Interviewer: The target is a DUF2513 domain-containing protein from Clostridium: MKLDYDLIRDLLLVVEDISDGSINYPVENIQNDYLSNYELKTIKYHVKQLAQGGIVEVPSSSIYSIIDLTWYGHQYLANIRDNNIWSKTKEYIKPFGTVTLDIISEVAKLFILKKLHLNP

The starting nanobody, numbered sequentially rather than by an antibody scheme, is: QVQLQESGGGLVQAGGSLRLSCAASGSDVSDMIMGWYRQAPGKEREFVAGITHLGRTIYADSVKGRFTISRDNDTVYLQMNSLKPEDTAVYYCAALEIVLFGPGSARLYWGQGTQVTVSS

This is the structural model for those sequences.
Amino acid sequence: MKLDYDLIRDLLLVVEDISDGSINYPVENIQNDYLSNYELKTIKYHVKQLAQGGIVEVPSSSIYSIIDLTWYGHQYLANIRDNNIWSKTKEYIKPFGTVTLDIISEVAKLFILKKLHLNP
Amino acid sequence: QVQLQESGGGLVQAGGSLRLSCAASGSDVSDMIMGWYRQAPGKEREFVAGITHLGRTIYADSVKGRFTISRDNDTVYLQMNSLKPEDTAVYYCAALEIVLFGPGSARLYWGQGTQVTVSS
Repeated sequence: MKLDYDLIRDLLLVVEDISDGSINYPVENIQNDYLSNYELKTIKYHVKQLAQGGIVEVPSSSIYSIIDLTWYGHQYLANIRDNNIWSKTKEYIKPFGTVTLDIISEVAKLFILKKLHLNP
Repeated sequence: QVQLQESGGGLVQAGGSLRLSCAASGSDVSDMIMGWYRQAPGKEREFVAGITHLGRTIYADSVKGRFTISRDNDTVYLQMNSLKPEDTAVYYCAALEIVLFGPGSARLYWGQGTQVTVSS
């Protein structure tokens, strides 16, 4: 299944908003309450990928619940949370087709740094 | 003002190898994605390979496993192995400058191109 970069961003924003690391959130409940415009199967696939990438923390007993964002997950989200940066990043990488999440984060960071240099 | 100069094109038999080089001058390209595009007669210019400022690589599916892109600061290389007649094209070096404001997200700088011809 191809990665949906918008789903990844939406999911990380929801997890940041609802989790403090104290309880497990079933992916089914996240889908029903926050991400009902996406299919559960698709969200489950992305949670598996994000857990393998060390972006979200899942219980050892199940990959279909989310505990919290990891430290790396917070850093990743920080690079892509701004709407203008996110829009520019997606446009910039579009000619390359499917790219890794590391490349997306790297490009988003370049846009952030360019913005900071204009307004030091 | 980024100036790009390709070298290393030529005539080679199918199954052979060729190495392209691209030297950048005029402006600092250290934070740009650099890469290679190609254009066969009667076809649109298509992406071949790219490399980020941190050295992460991106390949078009048609060249994956046969071509290797590498970067030494402001010089980019494309090692082309197992060449096929379908690889015959003018190869263009490109550098992608971040555009934070206005339409688009990237300004592309192009080299003059170098011909690669793969004979049967």

Every structure and outcome here is a computed prediction, unconfirmed by experiment.

What happens with I to P at position 98, F to L at 101 and S to W at 105, all in CDR3?

Designer: Predicted affinity is lower, so the start remains the incumbent. Binder P98 loses target L110, while L101 still meets target L118. The small serine lay against target K88, E91, Y92 and F111; tryptophan keeps only the first two, suggesting it is too bulky. A new salt bridge from binder D31 to target K114 evidently doesn't compensate.

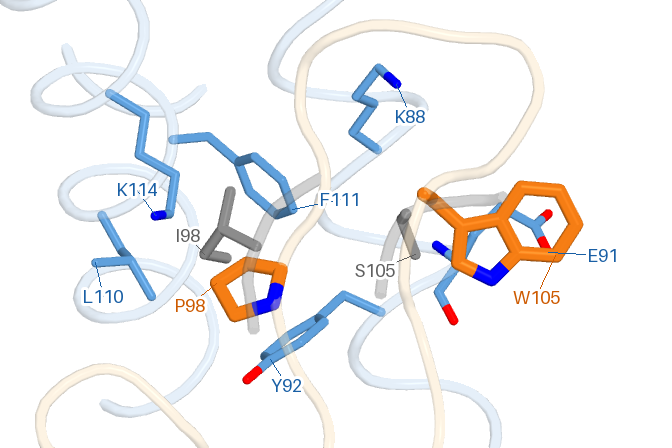
S105W and I98P near target K88, E91, Y92 and F111, with old side chains gray, new ones orange and target residues blue. Dashes in these pictures mark polar contacts in a single prediction; the description keeps to bonds found in a majority of the models.

Interviewer: And L to F at position 96, I to P at 98 and S to A at 105?

Designer: This candidate has higher predicted affinity and becomes the incumbent. Binder F96 in CDR3 keeps leucine's contacts with target Y92 and F96 and adds P95, plausibly because a broad ring suits that ring-rich patch. Binder A105 stays against target Y92, though without serine's hydrogen bond. The D31 bridge appears again, and framework Y37 bonds to target P95's backbone. Both candidates contain P98, so it alone can't explain their difference.

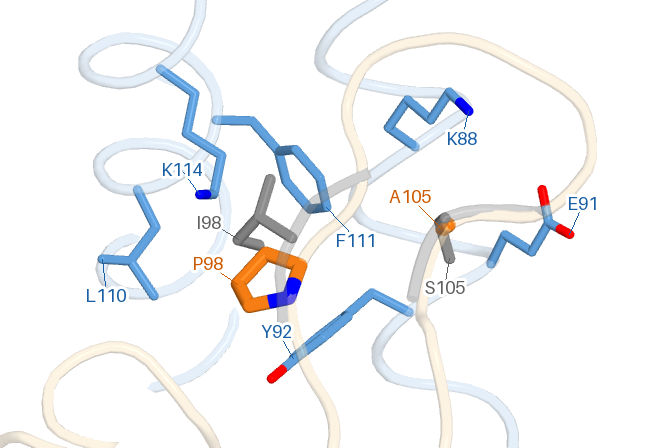
S105A and I98P beside target K88, E91, Y92 and K114.

Interviewer: What about D to M at position 31, F to Y at 96 and F to L at 101?

Designer: Predicted affinity is far lower, with no reliable binding mode. Methionine in CDR1 cannot form the salt bridge to target K114, and tyrosine brings a hydroxyl to a largely nonpolar contact. Either could matter.

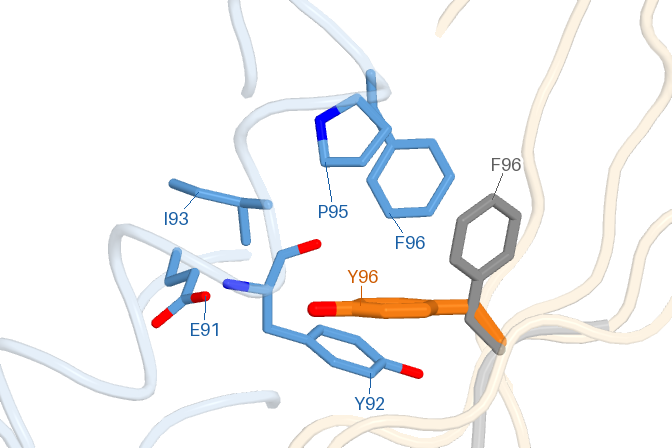
F96Y overlaid near target Y92, P95 and F96.

Interviewer: Suppose we take R to L at position 56, P to M at 98 and G to Y at 102.

Designer: The result is much lower predicted affinity, and the nanobody sits differently. R56 in CDR2 paired with target E106, whereas uncharged leucine only grazes the surface. Binder M98 moves to target K109, and Y102 loses glycine's backbone bond to target K88.

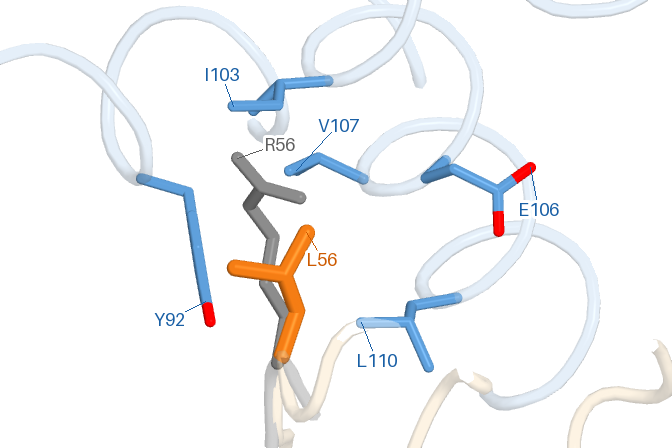
R56L in an overlay with target I103, E106 and L110.

Interviewer: How about T to G at position 57, F to L at 96 and G to R at 104?

Designer: Far lower predicted affinity, and no dependable placement. Binder T57 hardly touched the target, and the start accommodated L96. That casts some suspicion on R104, which puts a positive charge where glycine's backbone bonded to target K88.

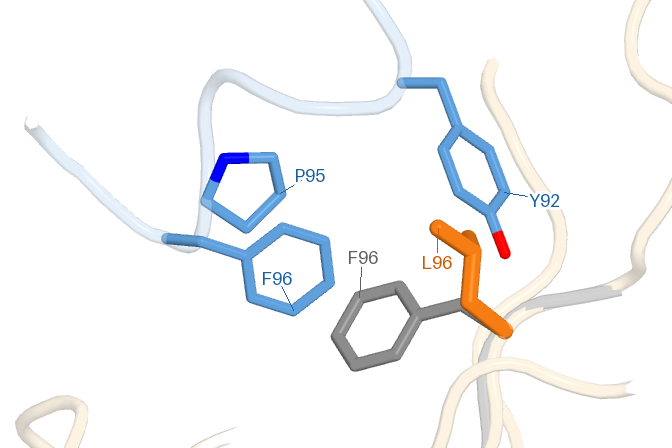
F96L overlaid beside target Y92, P95 and F96.

Interviewer: What comes of P to M at position 98, G to R at 104 and A to W at 106?

Designer: Predicted affinity is again much lower, with a changed binding mode. Binder M98 and W106 leave target Y92, the first for N79 and K109, the second for L116. Binder R104 loses the bond to target K88. Three larger side chains may be more than this loop can fit in place.

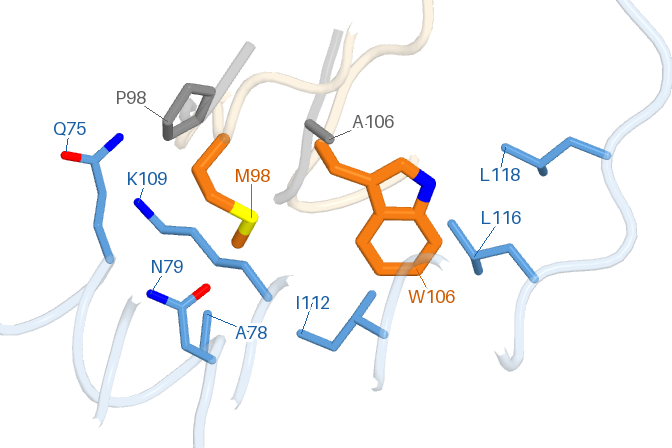
P98M and A106W in an overlay with target N79, K109 and L116.

Interviewer: Take I to F at position 33, L to Y at 54 and G to D at 102.

Designer: These give far lower predicted affinity and no trustworthy complex. Binder I33 in CDR1 lay against target Y92 and F96, where a ring may crowd. Binder L54 and G102 made backbone bonds to target E106 and K88, which new side chains could disturb by reshaping their loops.

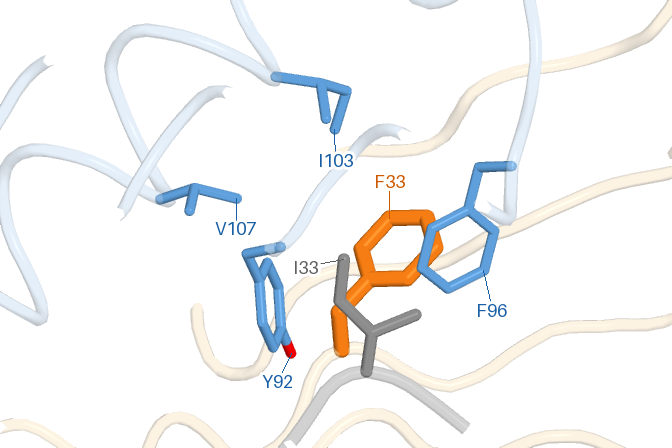
I33F beside target Y92 and F96.

Interviewer: And L to F at position 54, E to R at 97 and V to Y at 99?

Designer: Predicted affinity is far lower, with the position unresolved. Binder L54 and V99 bonded through their backbones to target E106 and K88, while E97 only brushed target Y92. Reversing its charge near the target's lysines may hurt, but the contacts don't settle it.

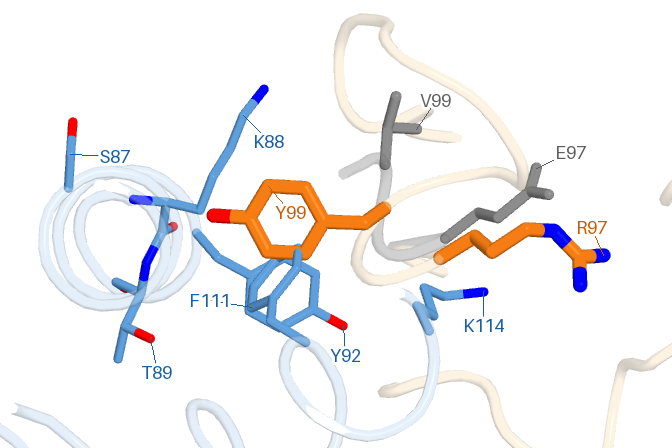
V99Y and E97R overlaid near target K88, Y92 and K114.

Interviewer: What of D to Y at position 31, L to P at 54 and L to I at 100?

Designer: No convincing complex forms, and predicted affinity is much lower. Tyrosine gives up the bridge to target K114, and proline lacks the backbone NH that probably bonds to target E106. Isoleucine alters the branching where binder L100 met target F111, K114 and K115.

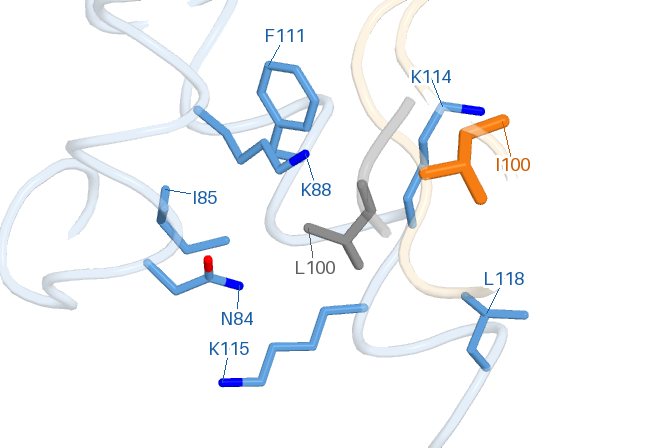
L100I overlaid near target K88, F111, K114 and K115.

Interviewer: Consider P to R at position 98, F to Y at 101 and G to L at 104.

Designer: Far lower predicted affinity, without a settled orientation. Compact binder P98 rested on target Y92, F111 and K114, a poor setting, I suspect, for a long cation. Leucine may also restrict the turn that let binder G104 bond to target K88.

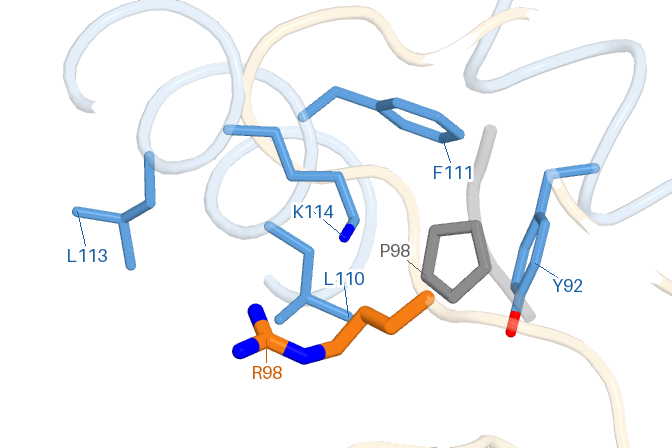
P98R overlaid beside target Y92, F111 and K114.

Interviewer: How do H to T at position 53, V to L at 99 and F to Y at 101 fare?

Designer: Predicted affinity is essentially unchanged, so the incumbent stays. Binder T53 loses histidine's packing against target E106 and L110 but still hydrogen-bonds to E106. Binder L99 retains the backbone bond to target K88. Binder Y101 leaves target L118, hinting that this contact is dispensable.

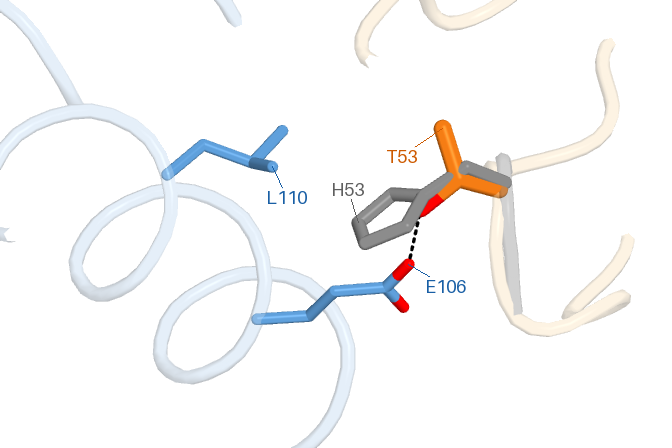
H53T beside target E106 and L110.

Interviewer: And T to Y at position 52, I to L at 58 and L to K at 100?

Designer: Predicted affinity is much lower, and the placement is uncertain. Small binder T52 bonded to target E106 beside I103, where tyrosine may not fit. Leucine reshapes binder I58's contact with target F96, V99 and I103, and lysine could repel target K114 and K115.

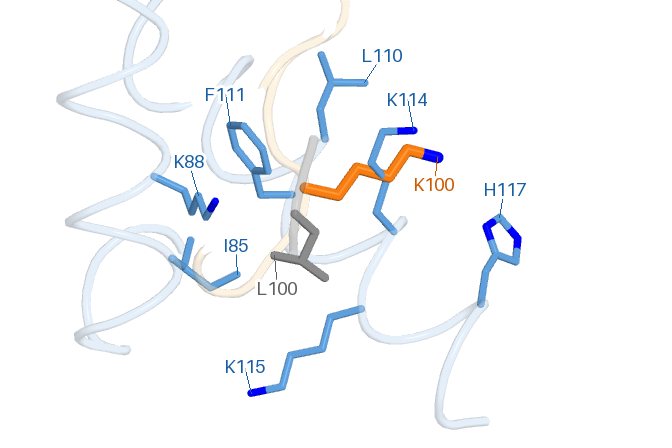
L100K overlaid near target F111, K114 and K115.

Interviewer: What about H to W at position 53, F to W at 96 and L to D at 100?

Designer: Predicted affinity is about level, and the incumbent stands. Binder W53 trades a hydrogen bond to target E106 for contact with V107. Binder W96 keeps target Y92 and F96 but loses P95. Binder D100 gives up target K88 and K115, though its charge may suit K114. Elsewhere, binder R56 gains a bridge to target D102 while Y37 and L54 lose their bonds, so the changes may cancel.

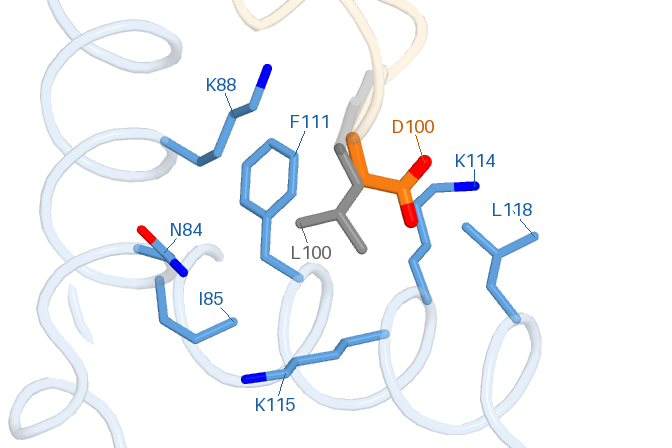
L100D beside target K88, F111, K114 and K115.

Interviewer: Suppose it's I to T at position 33, F to E at 101 and A to Y at 106.

Designer: Higher predicted affinity makes this the new incumbent. Binder T33 keeps isoleucine's contacts and adds a hydrogen bond to target Y92. Binder Y106 extends from target Y92 to P95, E101 still meets target L118, and P98 now reaches target L110. Fuller contact around Y92 is a plausible reason, though no substitution is isolated.

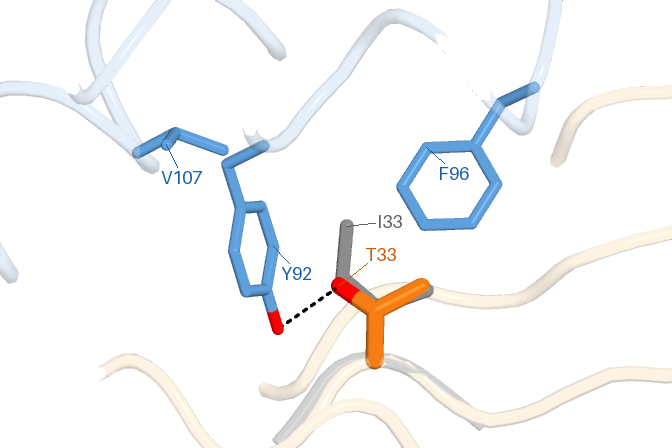
I33T beside target Y92 and F96.

Interviewer: From there, D to Y at position 31, G to A at 104 and A to L at 105?

Designer: That leaves predicted affinity far lower. Binder Y31 loses the bridge to target K114, and L105 keeps target E91 but loses K88 and Y92, resembling the earlier tryptophan. Binder A104 preserves its backbone bond to target K88, making the other two likelier causes.

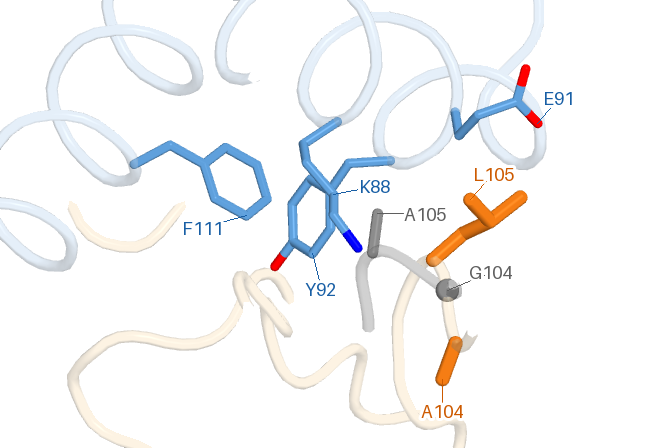
A105L and G104A near target K88, E91 and Y92.

Interviewer: What happens with R to Y at position 56, E to S at 101 and P to I at 103?

Designer: Predicted affinity is much lower, and the nanobody shifts. Binder Y56 lies against target Y92, F96 and I103, without arginine's bridge to E106. Binder S101 has no consistent contact, and replacing P103, which only skimmed target K88, may loosen CDR3.

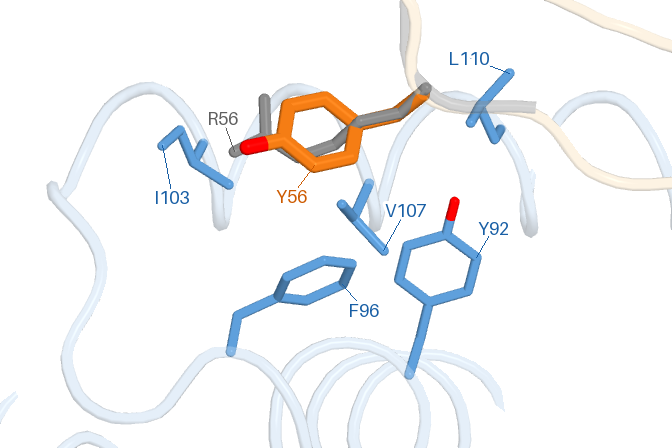
R56Y in an overlay with target Y92, F96 and I103.

Interviewer: And T to M at position 57, F to L at 96 and A to I at 105?

Designer: Far lower predicted affinity, in another orientation. Binder M57 now bonds to target Y92, L96 moves to target I112 and L113, and I105 has no lasting contact. Since the start tolerated L96, crowding at binder position 105 is a reasonable guess.

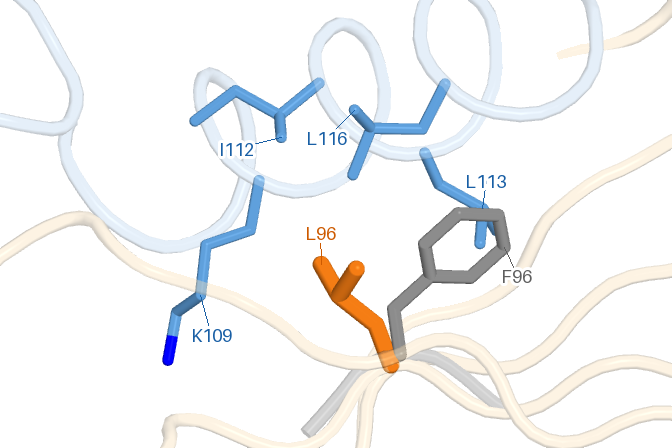
F96L in an overlay with target I112 and L113.

Interviewer: Which design is best overall?

Designer: The incumbent carrying T33, F96, P98, E101, A105 and Y106. Its modelled interface is confident, and its predicted affinity is far higher than the start's: QVQLQESGGGLVQAGGSLRLSCAASGSDVSDMTMGWYRQAPGKEREFVAGITHLGRTIYADSVKGRFTISRDNDTVYLQMNSLKPEDTAVYYCAAFEPVLEGPGAYRLYWGQGTQVTVSS

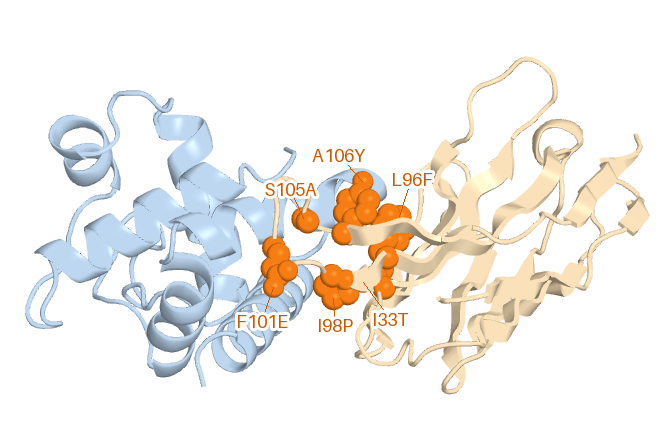
The final complex, with the target pale blue, the binder pale orange and side chains differing from the start as orange spheres.

Interviewer: What does this target want from a binder?

Designer: The predictions favor covering target Y92, P95 and F96 with aromatics at binder positions 96 and 106 and a small hydroxyl-bearing residue at 33. They favor compact residues at binder 98 and 105, and a CDR3 backbone that bonds to target K88 through positions 100, 102 and 104. Target E106 draws hydrogen bonds from binder 52 to 54 and a salt bridge from R56, while target K114 pairs with binder D31. Binder F47 and I58 supply nonpolar contact, and positions 53 and 101 appear more forgiving.

They disfavor bulk at binder 105, large replacements for the CDR3 glycines, positive charge near the target's lysines and loss of either salt bridge. Because substitutions come in groups, each preference remains an inference.